The binder covered a largely helical surface of a bacteriophage protein from Pseudomonadota, where aromatic and aliphatic side chains lay among arginines, glutamates and glycines, with a strand and loops completing the site. All structures and binding effects described here were computed, and none was measured.

Target sequence: MNNEKEIRWVGSSYDDILEFPAEARREAGFQLGRLQVGLDPEDWKPFDDLGPGVREVRIRDARGIYRVMYVAKFEEAIYVLHCFQKQTQATSKQDKEVTAVRYRAIVRERKAQT

Starting nanobody (VHH) sequence: EVQLVESGGGLVQPGGSLRLSCAASGFKLSDYYNSWVRQAPGKGLEWIGRISDSGSIYYNPSLKSLVTISRDNSKNTLYLQMNSLRAEDTATYYCATLAEYDEVPFRMYWGQGTTVTVSS

Predicted structure:
Amino acid sequence: MNNEKEIRWVGSSYDDILEFPAEARREAGFQLGRLQVGLDPEDWKPFDDLGPGVREVRIRDARGIYRVMYVAKFEEAIYVLHCFQKQTQATSKQDKEVTAVRYRAIVRERKAQT
Amino acid sequence: EVQLVESGGGLVQPGGSLRLSCAASGFKLSDYYNSWVRQAPGKGLEWIGRISDSGSIYYNPSLKSLVTISRDNSKNTLYLQMNSLRAEDTATYYCATLAEYDEVPFRMYWGQGTTVTVSS
């Protein structure tokens, strides 16, 4: 039963998701679990301008709106790029930049292994 | 020690019904999301549905009319009721849950599965 795709946590993303309220953290974990078995999250939005295949998992909680940015198109792993609480309806410029920087770092690292 | 143990599988005739159980130990099911997933021989995993920590249930739309998920928190047990079974429902059925265990949050735990065979 090892059909599960590995999750790789980029930068501080693991520590950041641990700071989510428990209910939001559990939902985020469930959605990531769906990705590991080849399913899409229940609620997601594309963010291809941050990197091809980048998506945002959308999580609502009583204490706020939480997001998990990831890319799953690579065969070896699902990369969790950035986890954060939204302060407004739109994803902030800083959160987009963190995501894009981390995406580019992954692509660079993968290319160096060829 | 975290464990999920499925039971209730077996041979059933087409059109029949079956209830699967998933008994959890080492953690409370109601603290996490719980899912039923199946795998037919030679096929990939197919998600059946999930129940959230708050009790909200969501089903795979293609299976919604055939299945019912419930959870008995006092028995720490997840259930899958299946009706009007067909040969294509032959599969190994797994329960899965996300549980925090010590310092490893977001670990997904799977049971060993219980096999359902729908055959004349």

Residues were numbered sequentially along each chain, without an antibody scheme. Initially, binder Y33 in CDR1 and R50 in CDR2 met target F30, CDR3 reached target W9, Y14 and the helix bearing G29 and G33, and the framework covered target M1, R34, V37 and L39. Each candidate carried mutations in the binder and was compared with the baseline, the best design up to that point.

Candidate 1, E103->I/M108->F, changed a CDR3 glutamate that grazed target Y14 and a methionine resting on target G33. The predicted verdict was improved binding, and this became the baseline. I103 made no lasting contact, whereas F108 lay against target F30, G33, R34 and V37 and formed a backbone hydrogen bond with target E4. Elsewhere, CDR3 gained contacts with target I7, Y14 and R26, while binder L98 left target G29. A ring plausibly filled the space over the glycine better than methionine, although neither mutation was tested alone.

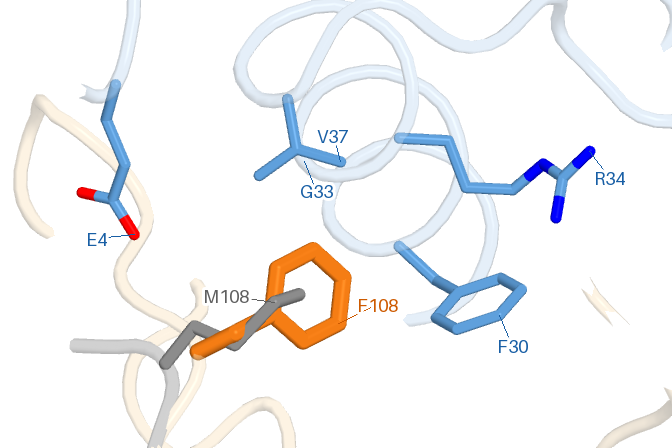
Binder M108->F, with the old binder laid onto the new pose, showing the old side chain in gray, the new in orange and target E4, F30, G33, R34 and V37 in blue. The close-ups each come from a single predicted structure, whose polar contacts are dashed; only those that persist from model to model count as bonds in the text.

Candidate 2 carried R50->T/D102->W. Binder R50 had formed salt bridges with target E27 and E42 and leaned on F30, while binder D102 had bonded to target Y14 and R25. Per the model, the pair probably impaired recognition severely, and it was discarded. No reliable pose emerged, perhaps because a short, neutral threonine could not link the two glutamates.

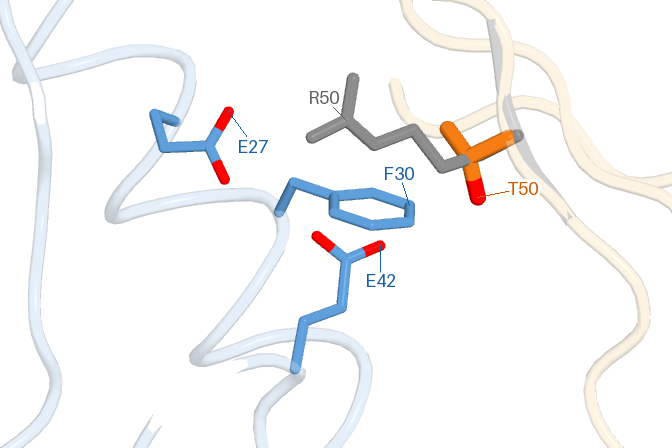
Binder R50->T, laid onto the earlier design's pose, with target E27, F30 and E42.

Candidate 3, R50->N/D53->T/P105->L, replaced the same arginine, a CDR2 aspartate paired with target R26 and a CDR3 proline that brushed target Q36. This variant was expected to bind far less tightly than the baseline. It could not be placed with confidence, and the loss of salt bridges from two CDR2 positions was a likely contributor.

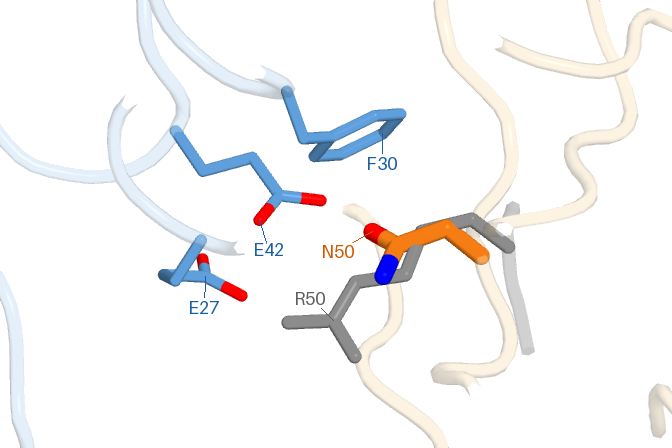
Binder R50->N with target E27, F30 and E42.

In candidate 4, Y58->N/A99->I/R107->K, the CDR2 tyrosine had rested on target E42, the CDR3 alanine had no regular partner, and the CDR3 arginine had paired with target E4. The computed binding outlook was likely neutral, so the baseline stayed. N58 hydrogen-bonded to target E42, I99 remained unengaged, and K107 only skimmed target E4. CDR3 also lost contacts with target I7, Y14 and Q36, suggesting that these and the salt bridge were dispensable or compensated.

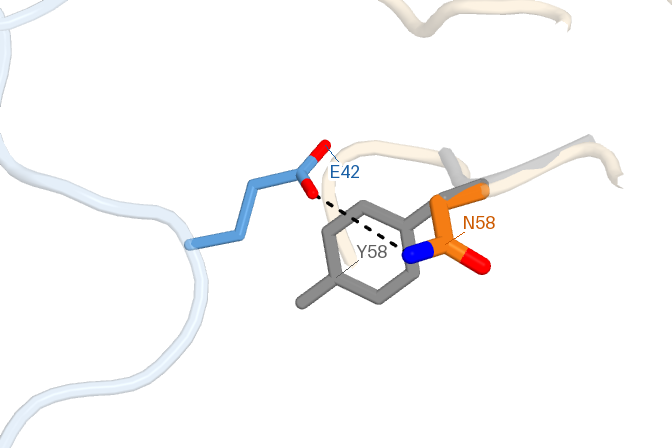
Binder Y58->N with target E42.

Candidate 5, Y101->S/D102->E/F108->M, altered CDR3 where it met target R26, target Y14 and R25, and the patch around target G33, respectively. The model estimated that binding diminished, and the set was dropped. The pose was uncertain, but the return to methionine fitted the idea that the ring at binder position 108 was useful.

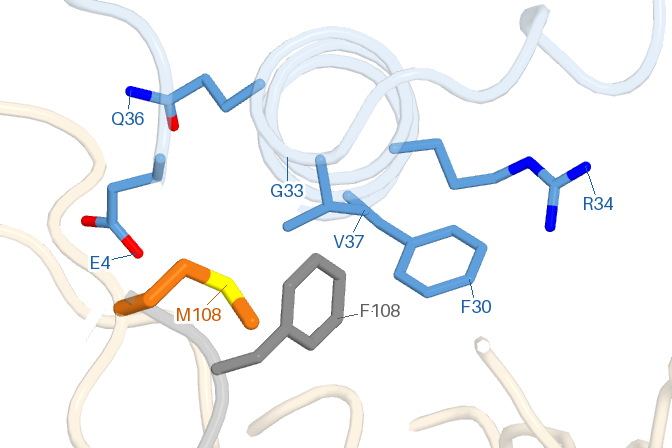
Binder F108->M with target E4, F30, G33, R34, Q36 and V37.

Candidate 6 combined Y33->R/Y58->G/Y101->F/R107->K. Binder Y33 had nestled against target R26, E27 and F30, hydrogen-bonding to E27, and the others had contacted target E42, R26 and E4, respectively. The modelled verdict was greatly worsened binding, and none was kept. No dependable complex resulted. Arginine at binder position 33 may have sacrificed aromatic packing while bringing a like charge near target R26.

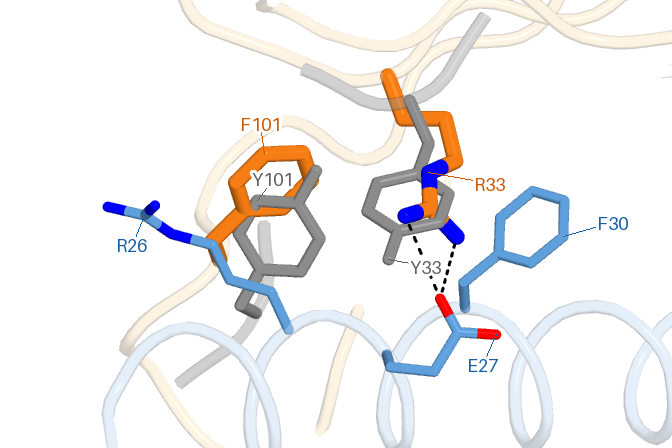
Binder Y33->R/Y101->F with target R26, E27 and F30.

Candidate 7, R50->V/P105->Y/F106->H, removed the bridging arginine, the proline near target Q36 and a CDR3 phenylalanine seated against target I7, W9, G29 and L32. According to the model, recognition probably suffered heavily relative to the baseline. The binding geometry was unresolved. Either the missing charge or a more polar ring on a hydrophobic patch could have been responsible.

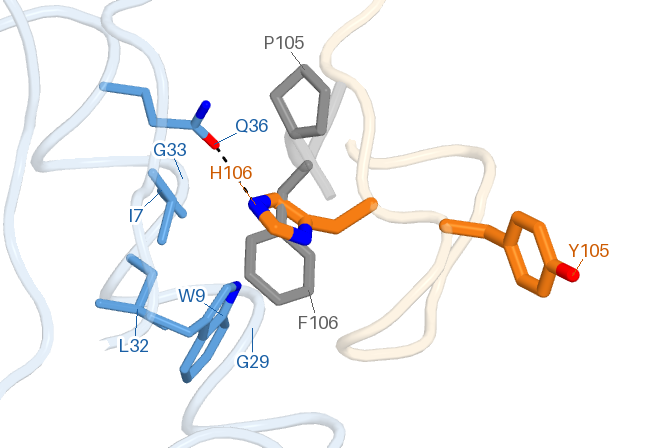
Binder P105->Y/F106->H with target I7, W9, G29, L32, G33 and Q36.

Candidate 8, Y33->R/L98->W/R107->V, exchanged the tyrosine bonded to target E27, a CDR3 leucine on target F30 and the arginine paired with target E4. It was predicted to bind less tightly than the baseline. With no trustworthy pose, crowding of the helix by tryptophan and loss of the tyrosine remained only possible explanations.

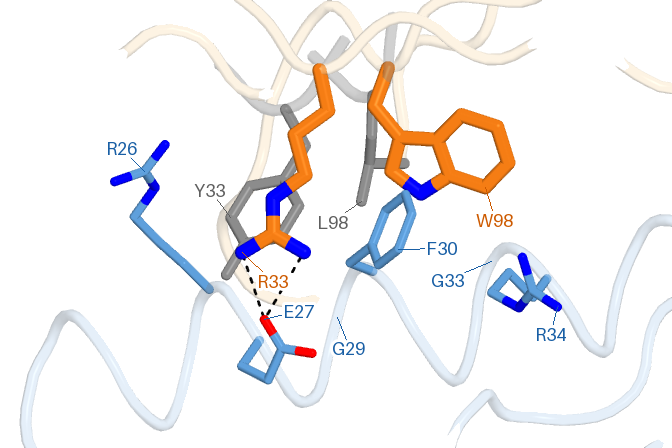
Binder Y33->R/L98->W with target R26, E27, G29, F30, G33 and R34.

Candidate 9, Y33->F/R50->K/Y58->H/L98->Y, changed residues gathered around target E27, F30 and E42. Its computed outlook was likely very negative, and the baseline stood. The model settled on no clear arrangement. Keeping a ring at binder position 33 and a positive charge at 50 was insufficient in this combination, possibly because the hydroxyl and guanidinium groups made specific bonds.

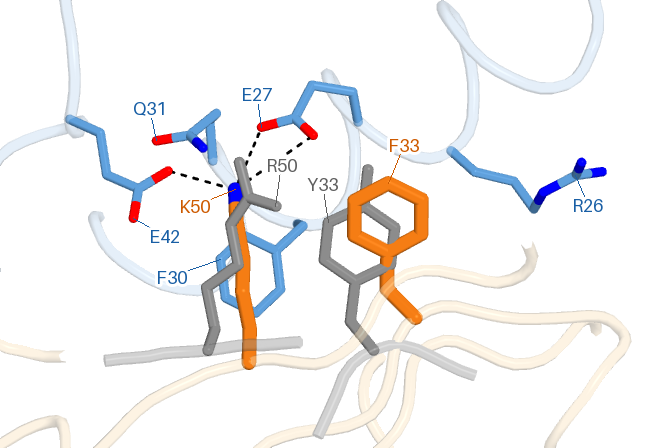
Binder Y33->F/R50->K with target R26, E27, F30, Q31 and E42.

In candidate 10, Y33->F/Y101->L/F108->V, both tyrosines had touched target R26, and the phenylalanine had covered target G33 and its neighbors. The mutations were estimated to reduce binding and were not retained. Although no firm pose was available, phenylalanine lacked the hydroxyl to bond with target E27, and valine was probably too short to replace a ring.

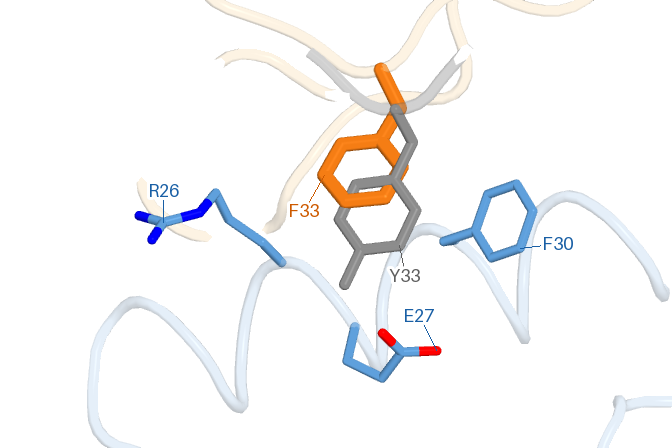
Binder Y33->F with target R26, E27 and F30.

Candidate 11, D53->T/P105->N/F106->E, replaced the salt-bridge partner of target R26, the proline beside target Q36 and the ring against target W9 and G29. The predicted verdict was much poorer binding than the baseline. New contacts could not be assigned, but a carboxylate would presumably be costly to bury where phenylalanine had sat.

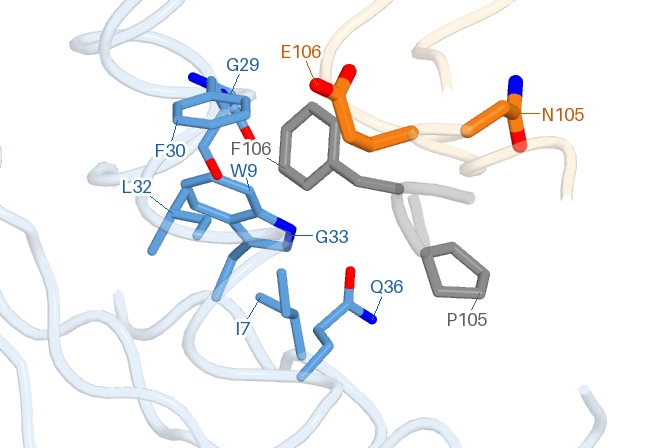
Binder P105->N/F106->E with target I7, W9, G29, F30, L32, G33 and Q36.

Candidate 12, Y33->W/R50->Q/F108->R, substituted side chains that had all contacted target F30. Per the model, recognition was probably badly impaired, and the baseline was kept. No convincing pose was found. Disturbing the packing around that ring while removing the salt bridges to target E27 and E42 offered a reasonable explanation.

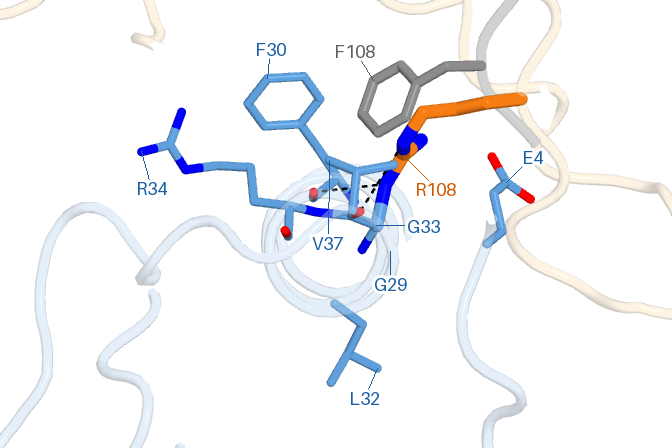
Binder F108->R with target E4, G29, F30, L32, G33, R34 and V37.

Candidate 13 carried S52->T/S54->L/V104->G/P105->L. Neither CDR2 serine had a persistent contact, the valine had lain on target I7, W9 and Y14, and the proline had brushed target Q36. The variant was expected to bind far more tightly and became the baseline. T52 stayed unengaged, L54 met target E23, G104 lightly touched target L18 and R25, and L105 took over the packing against target W9 and Y14. Binder I103 replaced D102 in backbone hydrogen bonding to target Y14. Binder L45 and L98 gained target V37 and G29, while binder Y58 and Y101 lost target E42 and R26.

Adding glycine and removing proline may have let CDR3 rearrange and present leucine to the aromatic patch. No single mutation could be credited, and P105->L had also appeared in candidate 3, so any benefit evidently depended on context.

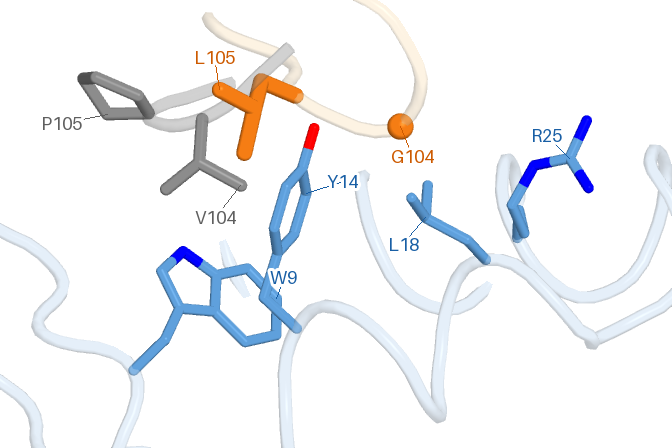
Binder V104->G/P105->L, with the old binder laid onto the new pose, beside target W9, Y14, L18 and R25.

Candidate 14, Y33->V/L98->I/F108->R, changed residues that shared target F30 and also reached target E27, G29 and G33, respectively. The modelled outlook was likely strongly negative, and the set was discarded. Its placement was uncertain. Losing both rings and introducing a charge probably spoiled the fit along the helix.

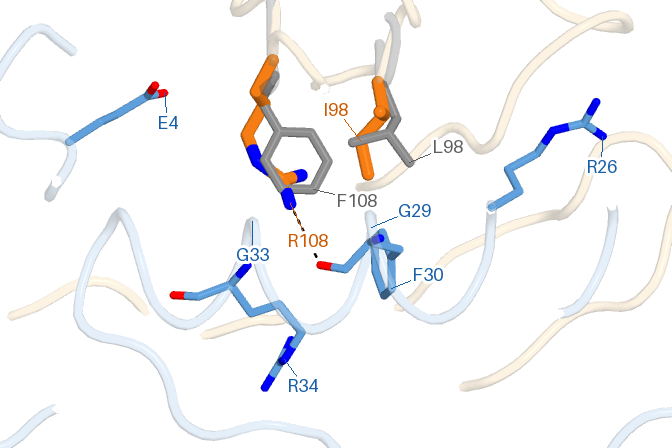
Binder L98->I/F108->R with target E4, R26, G29, F30, G33 and R34.

In candidate 15, I103->D/G104->I/F108->M, the isoleucine had formed a backbone hydrogen bond with target Y14, the glycine had skimmed target L18 and R25, and the phenylalanine had covered target F30 and G33. The model estimated that binding fell sharply below the baseline. I104 pressed against target Y14 and I17, but D103 only grazed target Y14, M108 scarcely reached target E4 and G33, and binder L105 lost target W9. The added bulk apparently failed to offset these losses and may have displaced the loop.

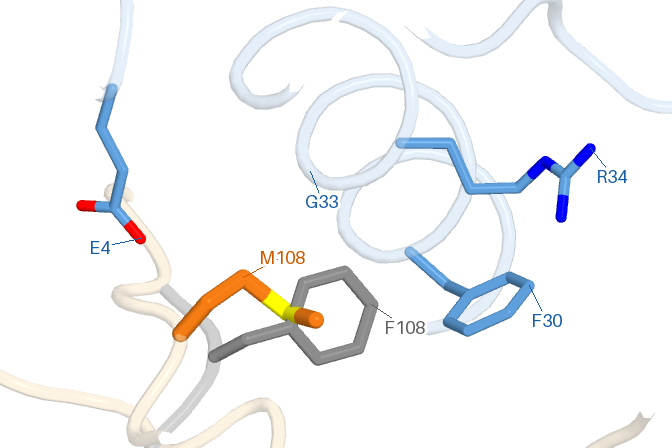
Binder F108->M with target E4, F30, G33 and R34.

Candidate 16, D53->N/A99->I/D102->E, replaced the aspartate paired with target R26 and two CDR3 residues that had no stable contact in this baseline. The predicted verdict was improved binding, and all were carried forward. N53 stayed against target R26, with a hydrogen bond in place of the salt bridge, while I99 and E102 found no lasting partner. These contacts did not explain the gain.

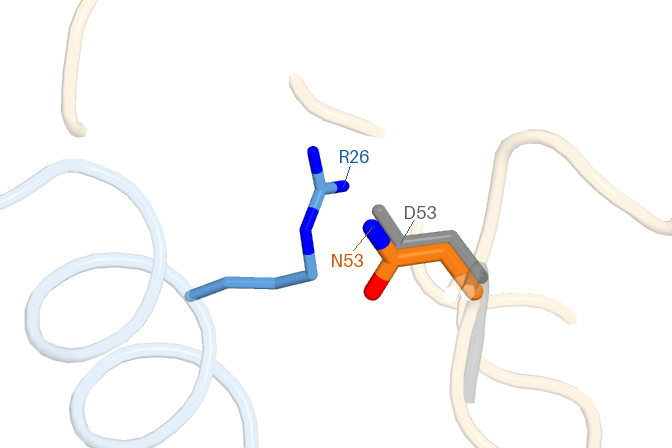
Binder D53->N with target R26.

Candidate 17, Y33->D/G104->W/F108->V, exchanged both rings on target F30 and the glycine near target L18 and R25. By the model's account, recognition probably deteriorated greatly, and the baseline held. No reliable pose was obtained. Aspartate may have been repelled by target E27, and tryptophan may have crowded the loop.

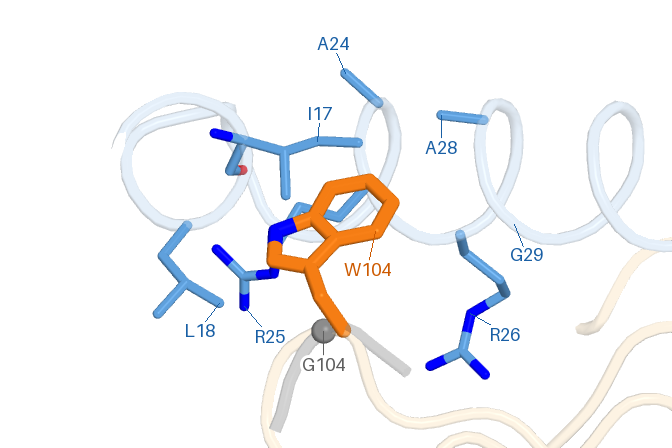
Binder G104->W, laid onto the earlier design's pose, with target I17, L18, A24, R25, R26, A28 and G29.

Candidate 18, Y33->L/R107->Q, changed the tyrosine against target R26, E27 and F30 and an arginine by then only marginally touching target E4. It was expected to bind far less tightly than the baseline and was not kept. L33 retained target R26 and F30 but lost E27, Q107 remained marginal, and binder E100 gained a salt bridge with target R25. Loss of the tyrosine's ring and hydrogen bond was the likelier cause, although it was not isolated.

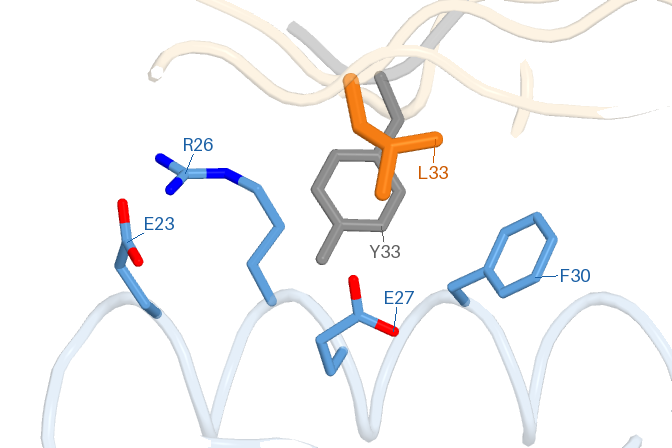
Binder Y33->L with target E23, R26, E27 and F30.

The best design overall was candidate 16, which had a confidently modelled interface and was predicted to bind far better than the starting nanobody. It accumulated S52->T/D53->N/S54->L/A99->I/D102->E/E103->I/V104->G/P105->L/M108->F.

Final sequence: EVQLVESGGGLVQPGGSLRLSCAASGFKLSDYYNSWVRQAPGKGLEWIGRITNLGSIYYNPSLKSLVTISRDNSKNTLYLQMNSLRAEDTATYYCATLIEYEIGLFRFYWGQGTTVTVSS

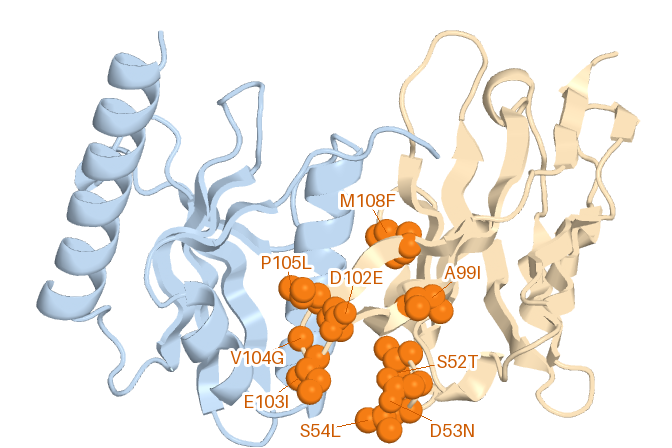
The whole final complex, with the target in pale blue, the binder in pale orange and side chains that differ from the start as orange spheres.

Taken together, the predictions favored a binder that enclosed target F30 and satisfied the charges beside it. Tyrosine at binder position 33 supplied a ring and a hydrogen bond to target E27, arginine at 50 bridged target E27 and E42, and asparagine at 53 sufficed to engage target R26. Binder L98, F106 and F108 laid hydrophobic side chains over the helix face left open by target G29 and G33. The preferred CDR3 combined glycine at 104 with leucine at 105 against target W9 and Y14, and a backbone hydrogen bond joined binder I103 to target Y14. Framework L45, W47, Y94 and W110 extended the interface over target M1, R34, V37 and L39, but were never varied.

The predictions disfavored every candidate that replaced binder Y33, R50, F106 or F108, even conservatively, as well as those that put a bulky residue in place of binder G104. Because mutations always came in groups, these preferences were inferred from recurring patterns. They argued for keeping the tyrosine and arginine, and against shrinking or charging the side chains that covered the target helix.